User: One proline stands out at this site, set in a helix among greasy and acidic residues. The target is a zinc-finger domain-containing protein from Pseudomonadota, and the binder is an 86-residue minibinder. Here are the two chains.
Target: MKQKEFVRLLDTIFAAKGGEEMSCTDYFDSLPRYAELEASGVDAAAALPEVRHHMHQCPECEEVYLGLLALVRAEKAADRG
Starting design: MSERQRRQVEVHSRLLRWMSRRLKRLLSREPPVDRETIAAVISFMARMIASFAALVEDVDDDEARRAYRRARRDLDEARRLFRRRQ

A model of the two together, with the target as the first chain:
């Protein structure tokens, strides 16, 4: 994804009025925990189903999650090494 | 600054601090974490900070500006450490 598209994506996500049961701001507040659970082999979707639901309905939100998950996975891989 | 904006600033700030702490740990690992992986994380963090800059300009709040400057300093430090590790 190009820099300009990414900045516009985050502006949209953080500025969005929540249209579902979880706002984009609430989603981002929960993302670090979701990523840590996923990287630890815990069923993150079972623990935080509202986060899973939100990311399935918002591809832009999922892209941010994948970036955070990559960070956590890199850290855990280094720990195993 | 509205209550919504305050929440947005707080969540952005917490996320950036969370990322910064993890990035610093990665940069301190022995053996070194894959260089291409670190570069991608730095690039991603820079993009997140650019988005935060827009919000900080919009809210005109001293605490938000301090949080932004902290995130910038952390990114700059990470870039310096990254350049030193061949």
């Amino acid at each position: 994804m190009k820099q300009k598209e990414f900045v516009r994506l985050l502006d949209t996500i953080f500025a969005a009025k929540g249209g579902e049961e979880m706002s984009c701001t609430d989603y981002f507040d929960s993302l670090p925990r979701y990523a840590e659970l996923e990287a630890s082999g815990v069923d993150a979707a079972a623990a935080l189903p509202e986060v899973r639901h939100h990311m399935h309905q918002c591809p832009e939100c999922e892209e941010v999650y994948l970036g955070l998950l990559a960070l956590v996975r890199a850290e855990k891989a280094a720990d195993r090494g | 600054m509205s209550e919504r904006q305050r929440r947005q600033v707080e969540v952005h700030s917490r996320l950036l601090r969370w990322m910064s702490r993890r990035l610093k740990r990665l940069l301190s690992r022995e053996p070194p974490v894959d260089r291409e992986t670190i570069a991608a994380v730095i690039s991603f963090m820079a993009r997140m900070i650019a988005s935060f800059a827009a919000l900080v300009e919009d809210v005109d709040d001293d605490e938000a500006r301090r949080a932004y400057r902290r995130a910038r300093r952390d990114l700059d430090e990470a870039r310096r450490l990254f350049r030193r590790r061949q």
What does the binder do around that proline?

Expert: The proline is the target's Pro32, and the binder's Leu15 and Trp18 both pack against it. Greasy contacts continue along the target through Leu68 and Leu71, while binder arginines pair with acids such as Asp26, Asp29, Glu36 and Glu75. Nothing here has been tested at the bench: the structures are computed, and so is every effect, read from how favorably a prediction model rates the interface. Each mutant is compared with the parent, the best design so far.

User: Start on helix 1 of the binder. What happens with two substitutions together, Arg7 to Asn and His12 to Asn?

Expert: This mutant ranks far worse, so the parent stays. In the parent, Arg7 packs on the target's Thr25 and forms salt bridges with Asp26 and Asp29, while His12 packs on Phe14. The model finds no reliable placement for the mutant, so no new contacts can be read. Losing Arg7's positive charge opposite two acids is a likely reason, but the pair can't be separated here.

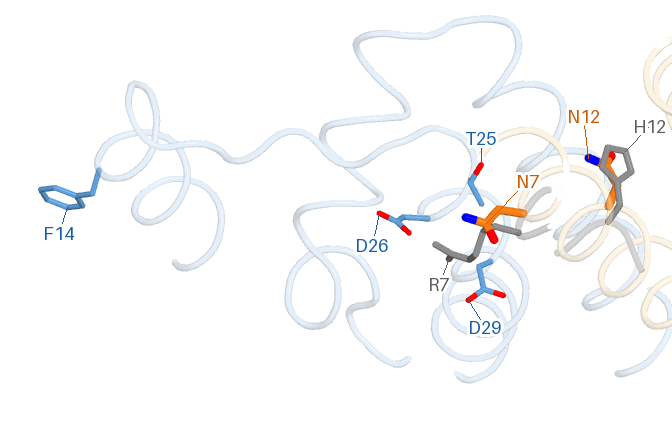
Arg7 to Asn and His12 to Asn in the binder, near target residues Phe14, Thr25, Asp26 and Asp29, with the old side chain in gray, the new one in orange and the target's residues in blue. Throughout, dashed lines are the polar contacts of just the one model drawn; some don't hold up in repeat predictions, and the text doesn't count them.

User: Keep His12 to Asn, but pair it with Arg22 to His. What then?

Expert: Computed binding stays about level, and the parent is kept. Arg22 packs on the target's Glu36, Leu71, Val72 and Glu75, with salt bridges to both acids. His22 keeps only Leu71 and Glu75, plus a hydrogen bond to Glu75. Asn12 has no lasting contact. Perhaps that remaining polar link softens the loss. Since Asn12 is tolerated in this pairing, suspicion for the previous result shifts toward Arg7, without proving it.

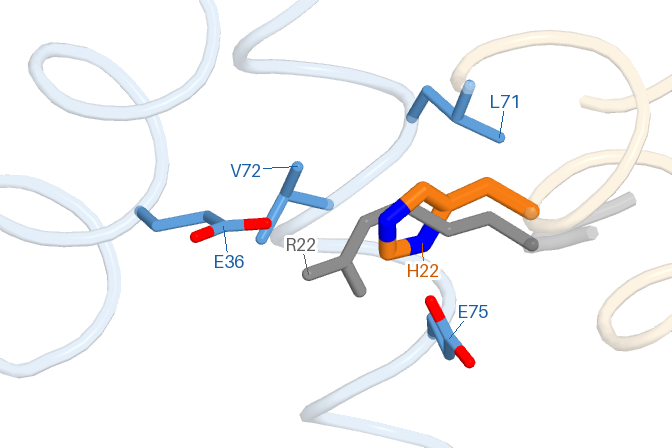
Arg22 to His in the binder, with target residues Glu36, Leu71, Val72 and Glu75.

User: Further along helix 1, how does Leu26 to Trp fare?

Expert: It ranks far worse and is dropped. The parent's Leu26 packs on the target's Ala74 and Glu75. With Trp26 the model no longer commits to a binding pose, so there are no new contacts to compare. The much larger side chain may simply not fit where leucine does.

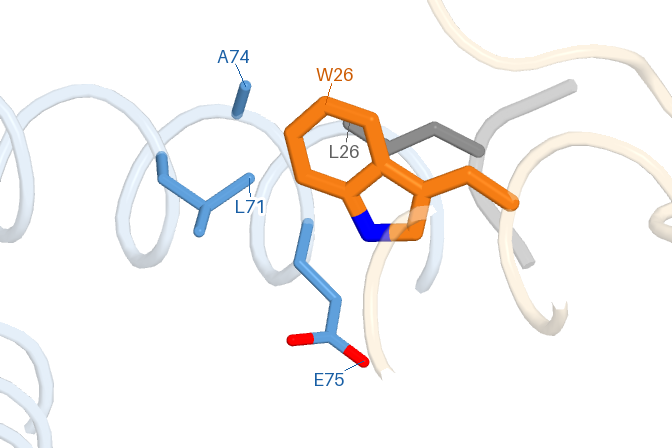
Leu26 to Trp in the binder, with target residues Leu71, Ala74 and Glu75.

User: And Leu15, one of the residues at the proline, changed to Lys?

Expert: Computed binding goes down sharply, and the parent stands. Leu15 packs on Pro32 and Leu68 of the target; the Lys15 mutant has no dependable pose. A charged side chain is probably a poor match for those two nonpolar neighbors.

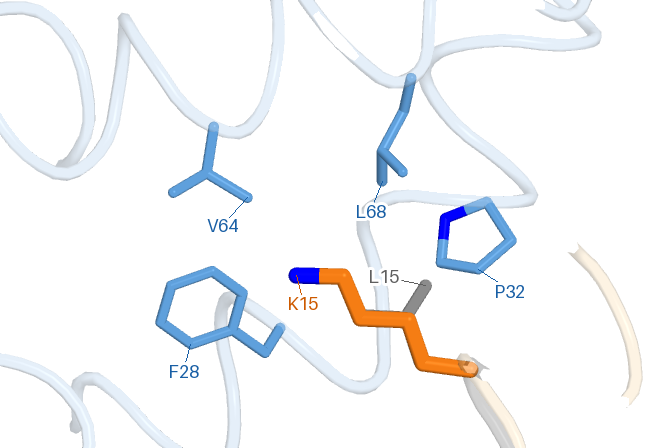
Leu15 to Lys in the binder, laid onto the earlier design's pose, with target residues Phe28, Pro32, Val64 and Leu68.

User: Move to helix 2. What do Arg47 to Ser and Met48 to Val do together?

Expert: The double mutant ranks worse, and the parent remains. Arg47 packs on the target's Gln3 and Phe6, and Ser47 keeps only Phe6. Met48 packs on Leu10, which Val48 scarcely reaches. Elsewhere Leu15 loses Pro32 and Trp18 trades Leu68 for Leu71, while the binder's Ala50 picks up Val7. Both new side chains are shorter, which may explain the lost reach, though the two effects can't be told apart.

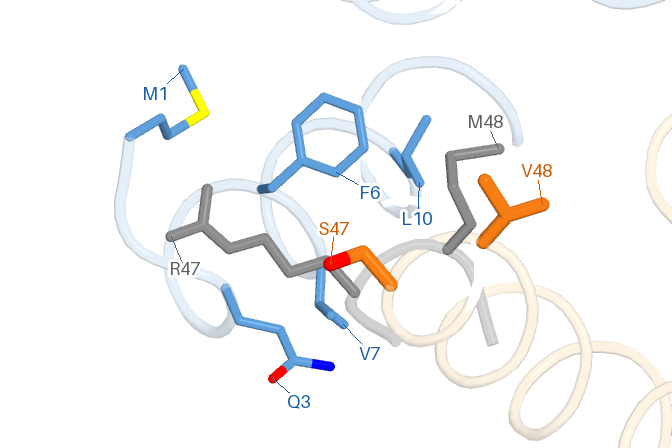
Arg47 to Ser and Met48 to Val in the binder, with target residues Met1, Gln3, Phe6, Val7 and Leu10.

User: Arg29 sits in the loop after helix 1. Does Tyr suit it?

Expert: About as well as arginine: the mutant ranks level with the parent, which is retained. Arg29 packs on the target's Ala78 and has a salt bridge with Asp79. Tyr29 touches both residues and replaces the salt bridge with a hydrogen bond to Asp79. One polar link seems able to stand in for the other.

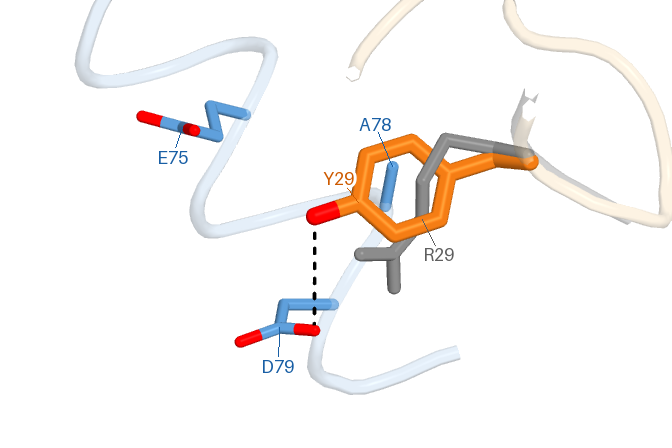
Arg29 to Tyr in the binder loop, with target residues Glu75, Ala78 and Asp79.

User: Back on helix 2, what about Ser51 to Ala?

Expert: There is no real change in computed binding, and the parent is kept. Ser51 packs on the target's Leu10, and Ala51 has no steady contact. That contact probably contributes little.

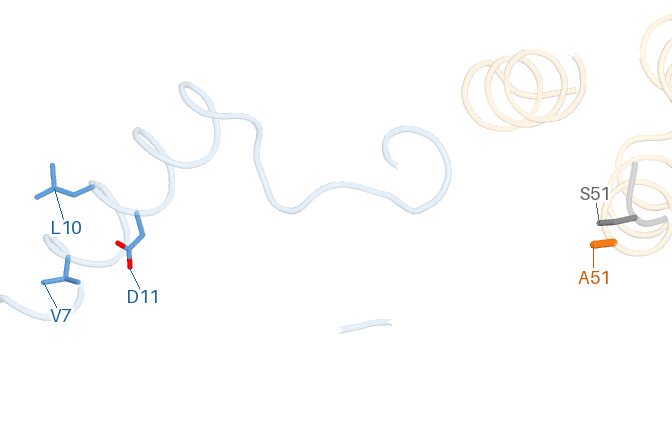
Ser51 to Ala in the binder, with target residues Val7, Leu10 and Asp11.

User: Returning to Leu15, would an uncharged polar residue, Gln, behave differently from Lys?

Expert: No, it also ranks far worse, and the parent is unchanged. Again the packing on the target's Pro32 and Leu68 gives way to a model with no trustworthy pose. Since Gln15 carries no charge, polarity alone may be enough to spoil this spot.

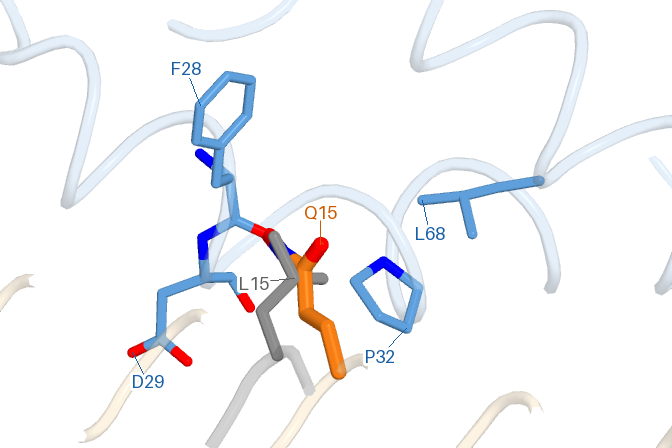
Leu15 to Gln in the binder, with target residues Phe28, Asp29, Pro32 and Leu68.

User: Val11 is also on helix 1. What if it becomes Phe, still greasy but bigger?

Expert: Computed binding drops by a large margin, so Val11 stays. It packs on the target's Thr25, Phe28 and Asp29, and the Phe11 mutant yields no pose worth reading. As the change keeps the greasy character, excess size is the likelier problem.

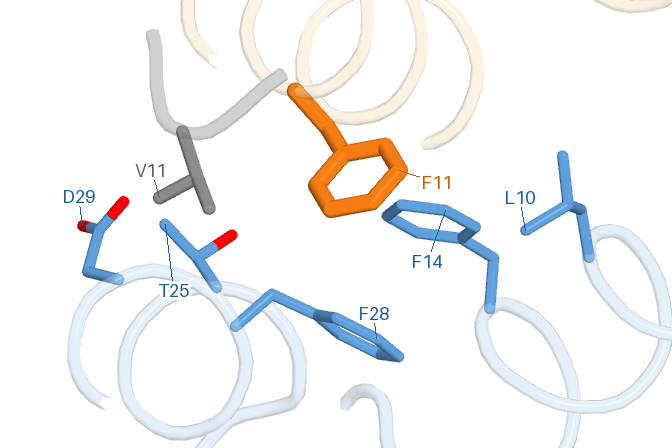
Val11 to Phe in the binder, with target residues Leu10, Phe14, Thr25, Phe28 and Asp29.

User: His12 was changed to Asn earlier, alongside other edits. What does Arg do there on its own?

Expert: It ranks better, and this mutant becomes the new parent. The contacts don't show why: Arg12 packs on the target's Phe14 just as His12 does, and the binder's Gln8 even loses its hydrogen bond to the backbone of Phe14. Added positive charge near an acid-rich site is a possible reason, though no new salt bridge appears.

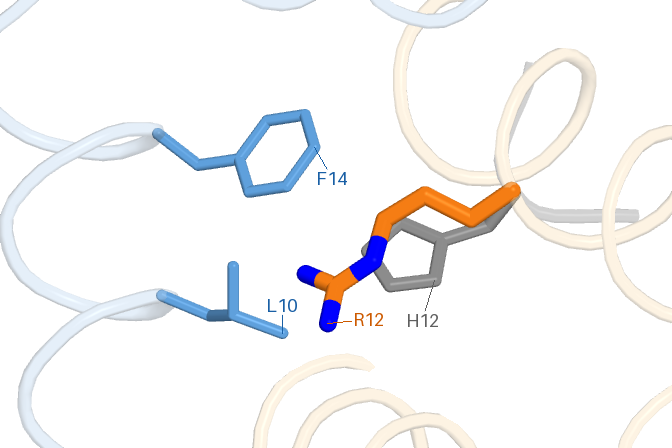
His12 to Arg in the binder, with target residues Leu10 and Phe14.

User: With Arg12 in place, try Arg29 to Ala together with Phe44 to Arg.

Expert: This pair ranks far worse, and the Arg12 parent stays. Arg29 had packed on the target's Ala78, bonded to its backbone and formed a salt bridge with Asp79; Ala29 hardly touches Ala78. Phe44 had packed on Phe6, Val64, Gly67 and Leu68. Arg44 keeps Gly67, adds Leu66, and gains a salt bridge with Glu63 and a hydrogen bond to its backbone. Those polar gains apparently don't repay the lost contacts, but the blame can't be divided between the two substitutions.

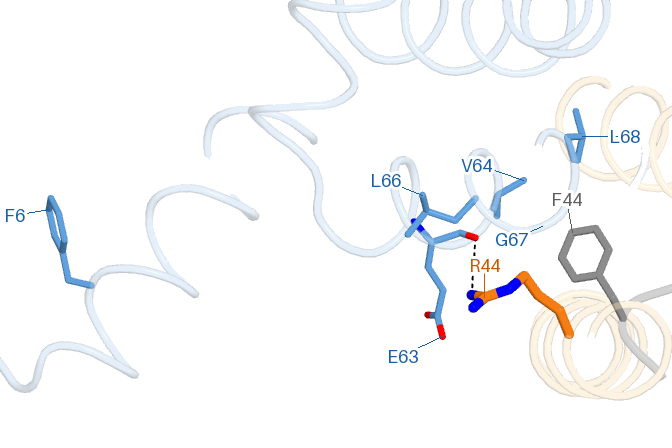
Phe44 to Arg in the binder, with target residues Phe6, Glu63, Val64, Leu66, Gly67 and Leu68.

User: Ala54 lies toward the end of helix 2. What does Arg do there?

Expert: Computed binding is about the same, and the parent carries on. Ala54 only grazes the target's Asp11, and Arg54 makes no steady contact despite its opposite charge. Arg29 loses its hydrogen bond to the backbone of Ala78. The position seems to lie at the fringe of the interface.

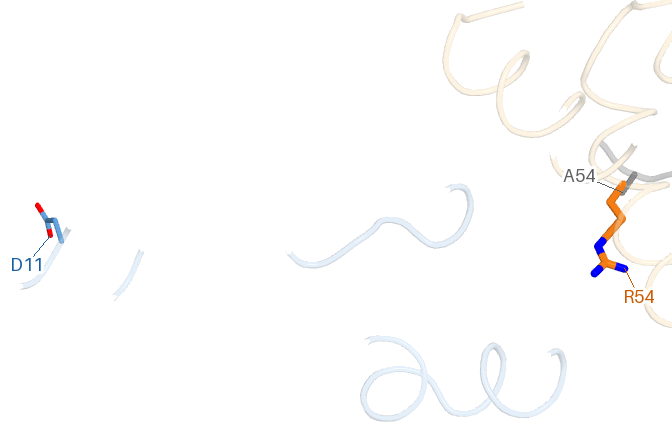
Ala54 to Arg in the binder, with target residue Asp11.

User: Now Met48 to Asn, combined with Ala54 to Gln?

Expert: The mutant ranks worse and isn't adopted. In this parent Met48 packs on the target's Phe6, Leu10 and Val64, and Asn48 retains only Phe6. Gln54 grazes Asp11 much as Ala54 does, and Phe44 loses Val64. The shorter, polar Asn48 is the likelier cause, although the pair was not split.

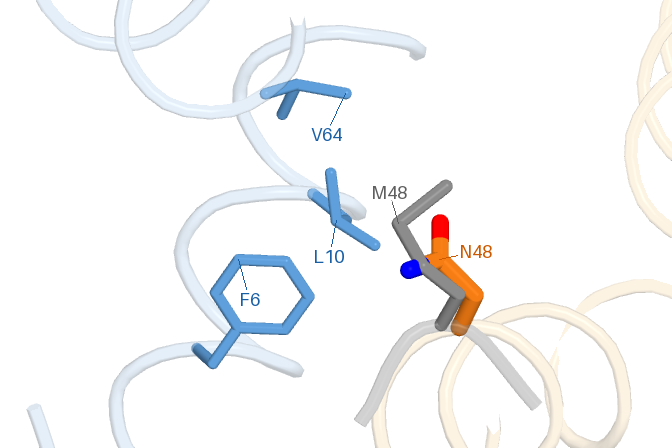
Met48 to Asn in the binder, with target residues Phe6, Leu10 and Val64.

User: What about Gln8 to Glu with Arg29 to Met?

Expert: Together they leave the ranking about level, and the parent holds. Gln8 packs on the target's Phe14, whereas Glu8 has just a faint contact with Thr25. Met29 gives up the links to Asp79 and the backbone of Ala78, but packs on Ala78 and Glu75. That retained packing may offset the lost polar links.

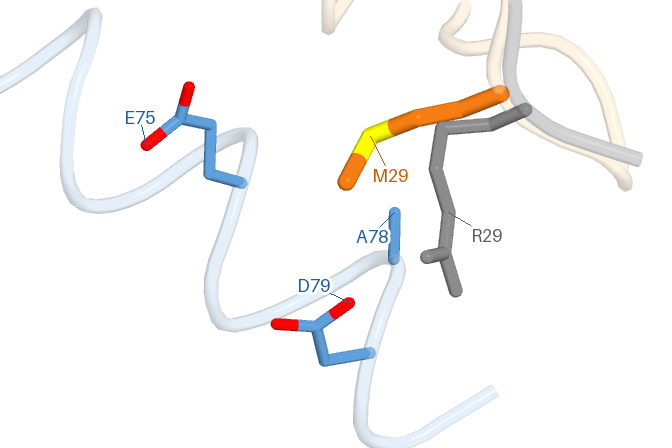
Arg29 to Met in the binder, with target residues Glu75, Ala78 and Asp79.

User: Leu15 once more, this time to Asp?

Expert: It ranks far worse, leaving the parent in place. Asp15 still packs on the target's Pro32 but loses Leu68. A short, charged side chain is a likely mismatch for this nonpolar spot, in line with Lys15 and Gln15.

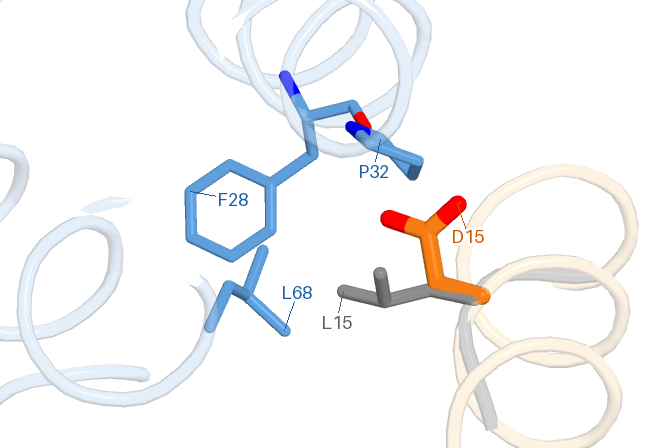
Leu15 to Asp in the binder, with target residues Phe28, Pro32 and Leu68.

User: Does Ala54 to Pro disturb anything?

Expert: Not noticeably: computed binding holds steady, and the parent is kept. The faint touch on the target's Asp11 disappears. Proline often disrupts helices, but there was little contact here to lose.

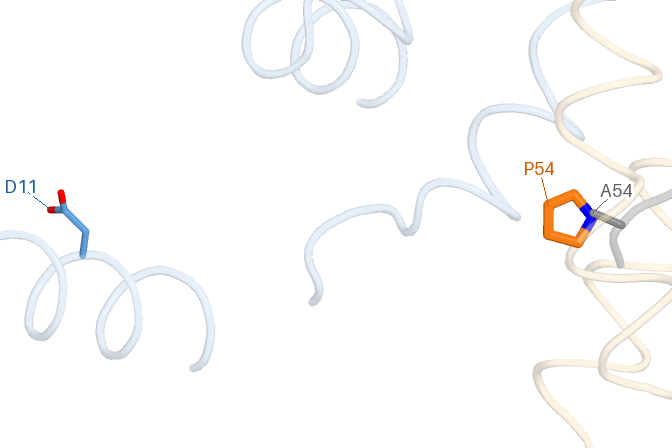
Ala54 to Pro in the binder, with target residue Asp11.

User: Next, Met19 to Ile on helix 1 plus Ala71 to Leu on helix 3?

Expert: The double mutant ranks better and becomes the parent. Ile19 packs on the target's Leu68 and Leu71, exactly as Met19 did. Residue 71 has no steady target contact before or after. Leu15 gains Phe28, but the contacts don't reveal which substitution helps, or whether both do.

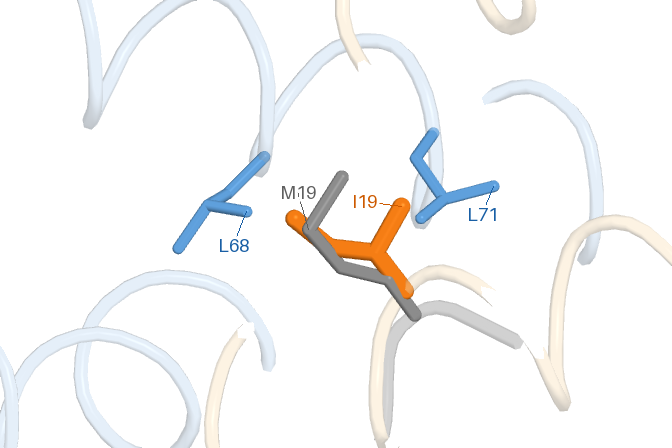
Met19 to Ile in the binder, with target residues Leu68 and Leu71.

User: On helix 2, Val41 to Leu adds a little length. Does it matter?

Expert: Yes, computed binding goes up, and Leu41 is carried forward in a new parent. Val41 packs on the target's Leu71; Leu41 packs on Leu71 and also Ala70. The extra greasy reach plausibly outweighs the contact Leu26 loses with Leu71.

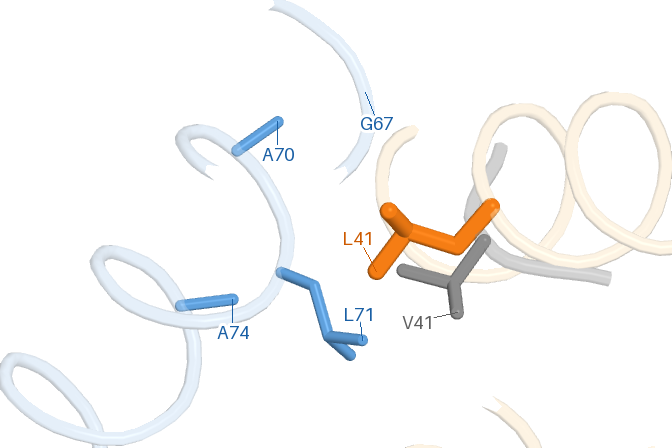
Val41 to Leu in the binder, with target residues Gly67, Ala70, Leu71 and Ala74.

User: And in this parent, Leu26 to Gln?

Expert: It ranks far worse, so Leu26 remains. Gln26 keeps the target's Glu75 but loses Ala74. Gln8 and Arg12 gain packing on Phe14, and Trp18 gains a hydrogen bond to Glu36, yet none of this rescues the ranking. A polar side chain is probably unsuited to the place where leucine meets Ala74.

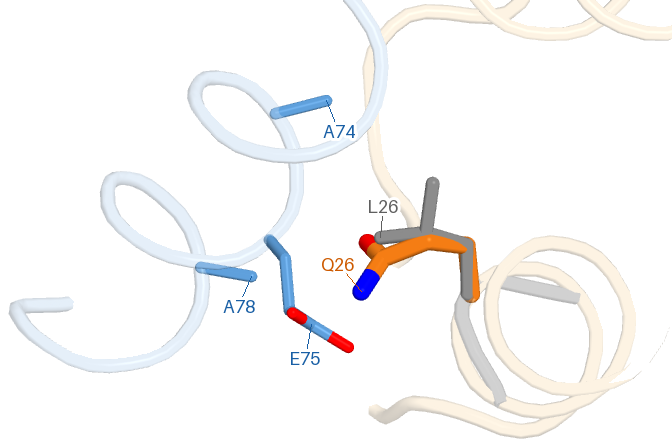
Leu26 to Gln in the binder, with the old binder laid onto the new pose and target residues Ala74, Glu75 and Ala78.

User: Which design is best overall, then?

Expert: The parent with Leu41, which ranks far better than the starting design. It combines four substitutions: His12 to Arg, Met19 to Ile, Val41 to Leu and Ala71 to Leu.
Final design: MSERQRRQVEVRSRLLRWISRRLKRLLSREPPVDRETIAALISFMARMIASFAALVEDVDDDEARRAYRRLRRDLDEARRLFRRRQ

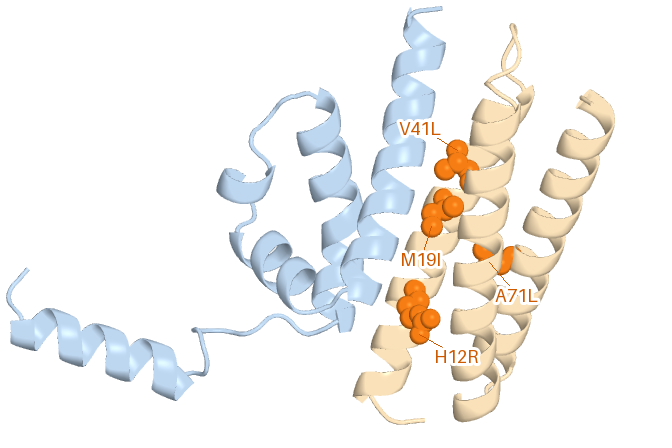
The whole final complex, with the target in pale blue, the binder in pale orange and the side chains that differ from the start as orange spheres.

User: So what does this target want from a binder?

Expert: The predictions favor a greasy strip flanked by positive charge. Position 15 needs a nonpolar side chain against Phe28, Pro32 and Leu68: Lys, Gln and Asp all rank far worse. Position 26 favors leucine against Ala74 and Glu75, with both bulky Trp and polar Gln strongly disfavored. Position 11 favors compact valine over Phe, while position 41 gains from leucine's extra reach to Ala70.

Other lessons are less certain. Phe44 and Met48 appear to want their greasy bulk, but their replacements were always tested in pairs. Arg7, opposite Asp26 and Asp29, also looks important, again from a paired test. Arg12 helps on its own, without a clear contact to explain it; Ile19 and Leu71 help together, with their shares unknown.

The edges are more forgiving. Position 29 accepts Tyr, and Met when paired with Glu8; position 22 accepts His alongside Asn12. Ala at 51, and Arg or Pro at 54, change little. Trp18, Arg14 and Arg25 make contacts in the final model but were never varied, so their importance is untested. What to avoid, then, is polar or charged side chains at 15 and 26, oversized ones at 11 and 26, and counting on a new salt bridge to repay lost greasy packing.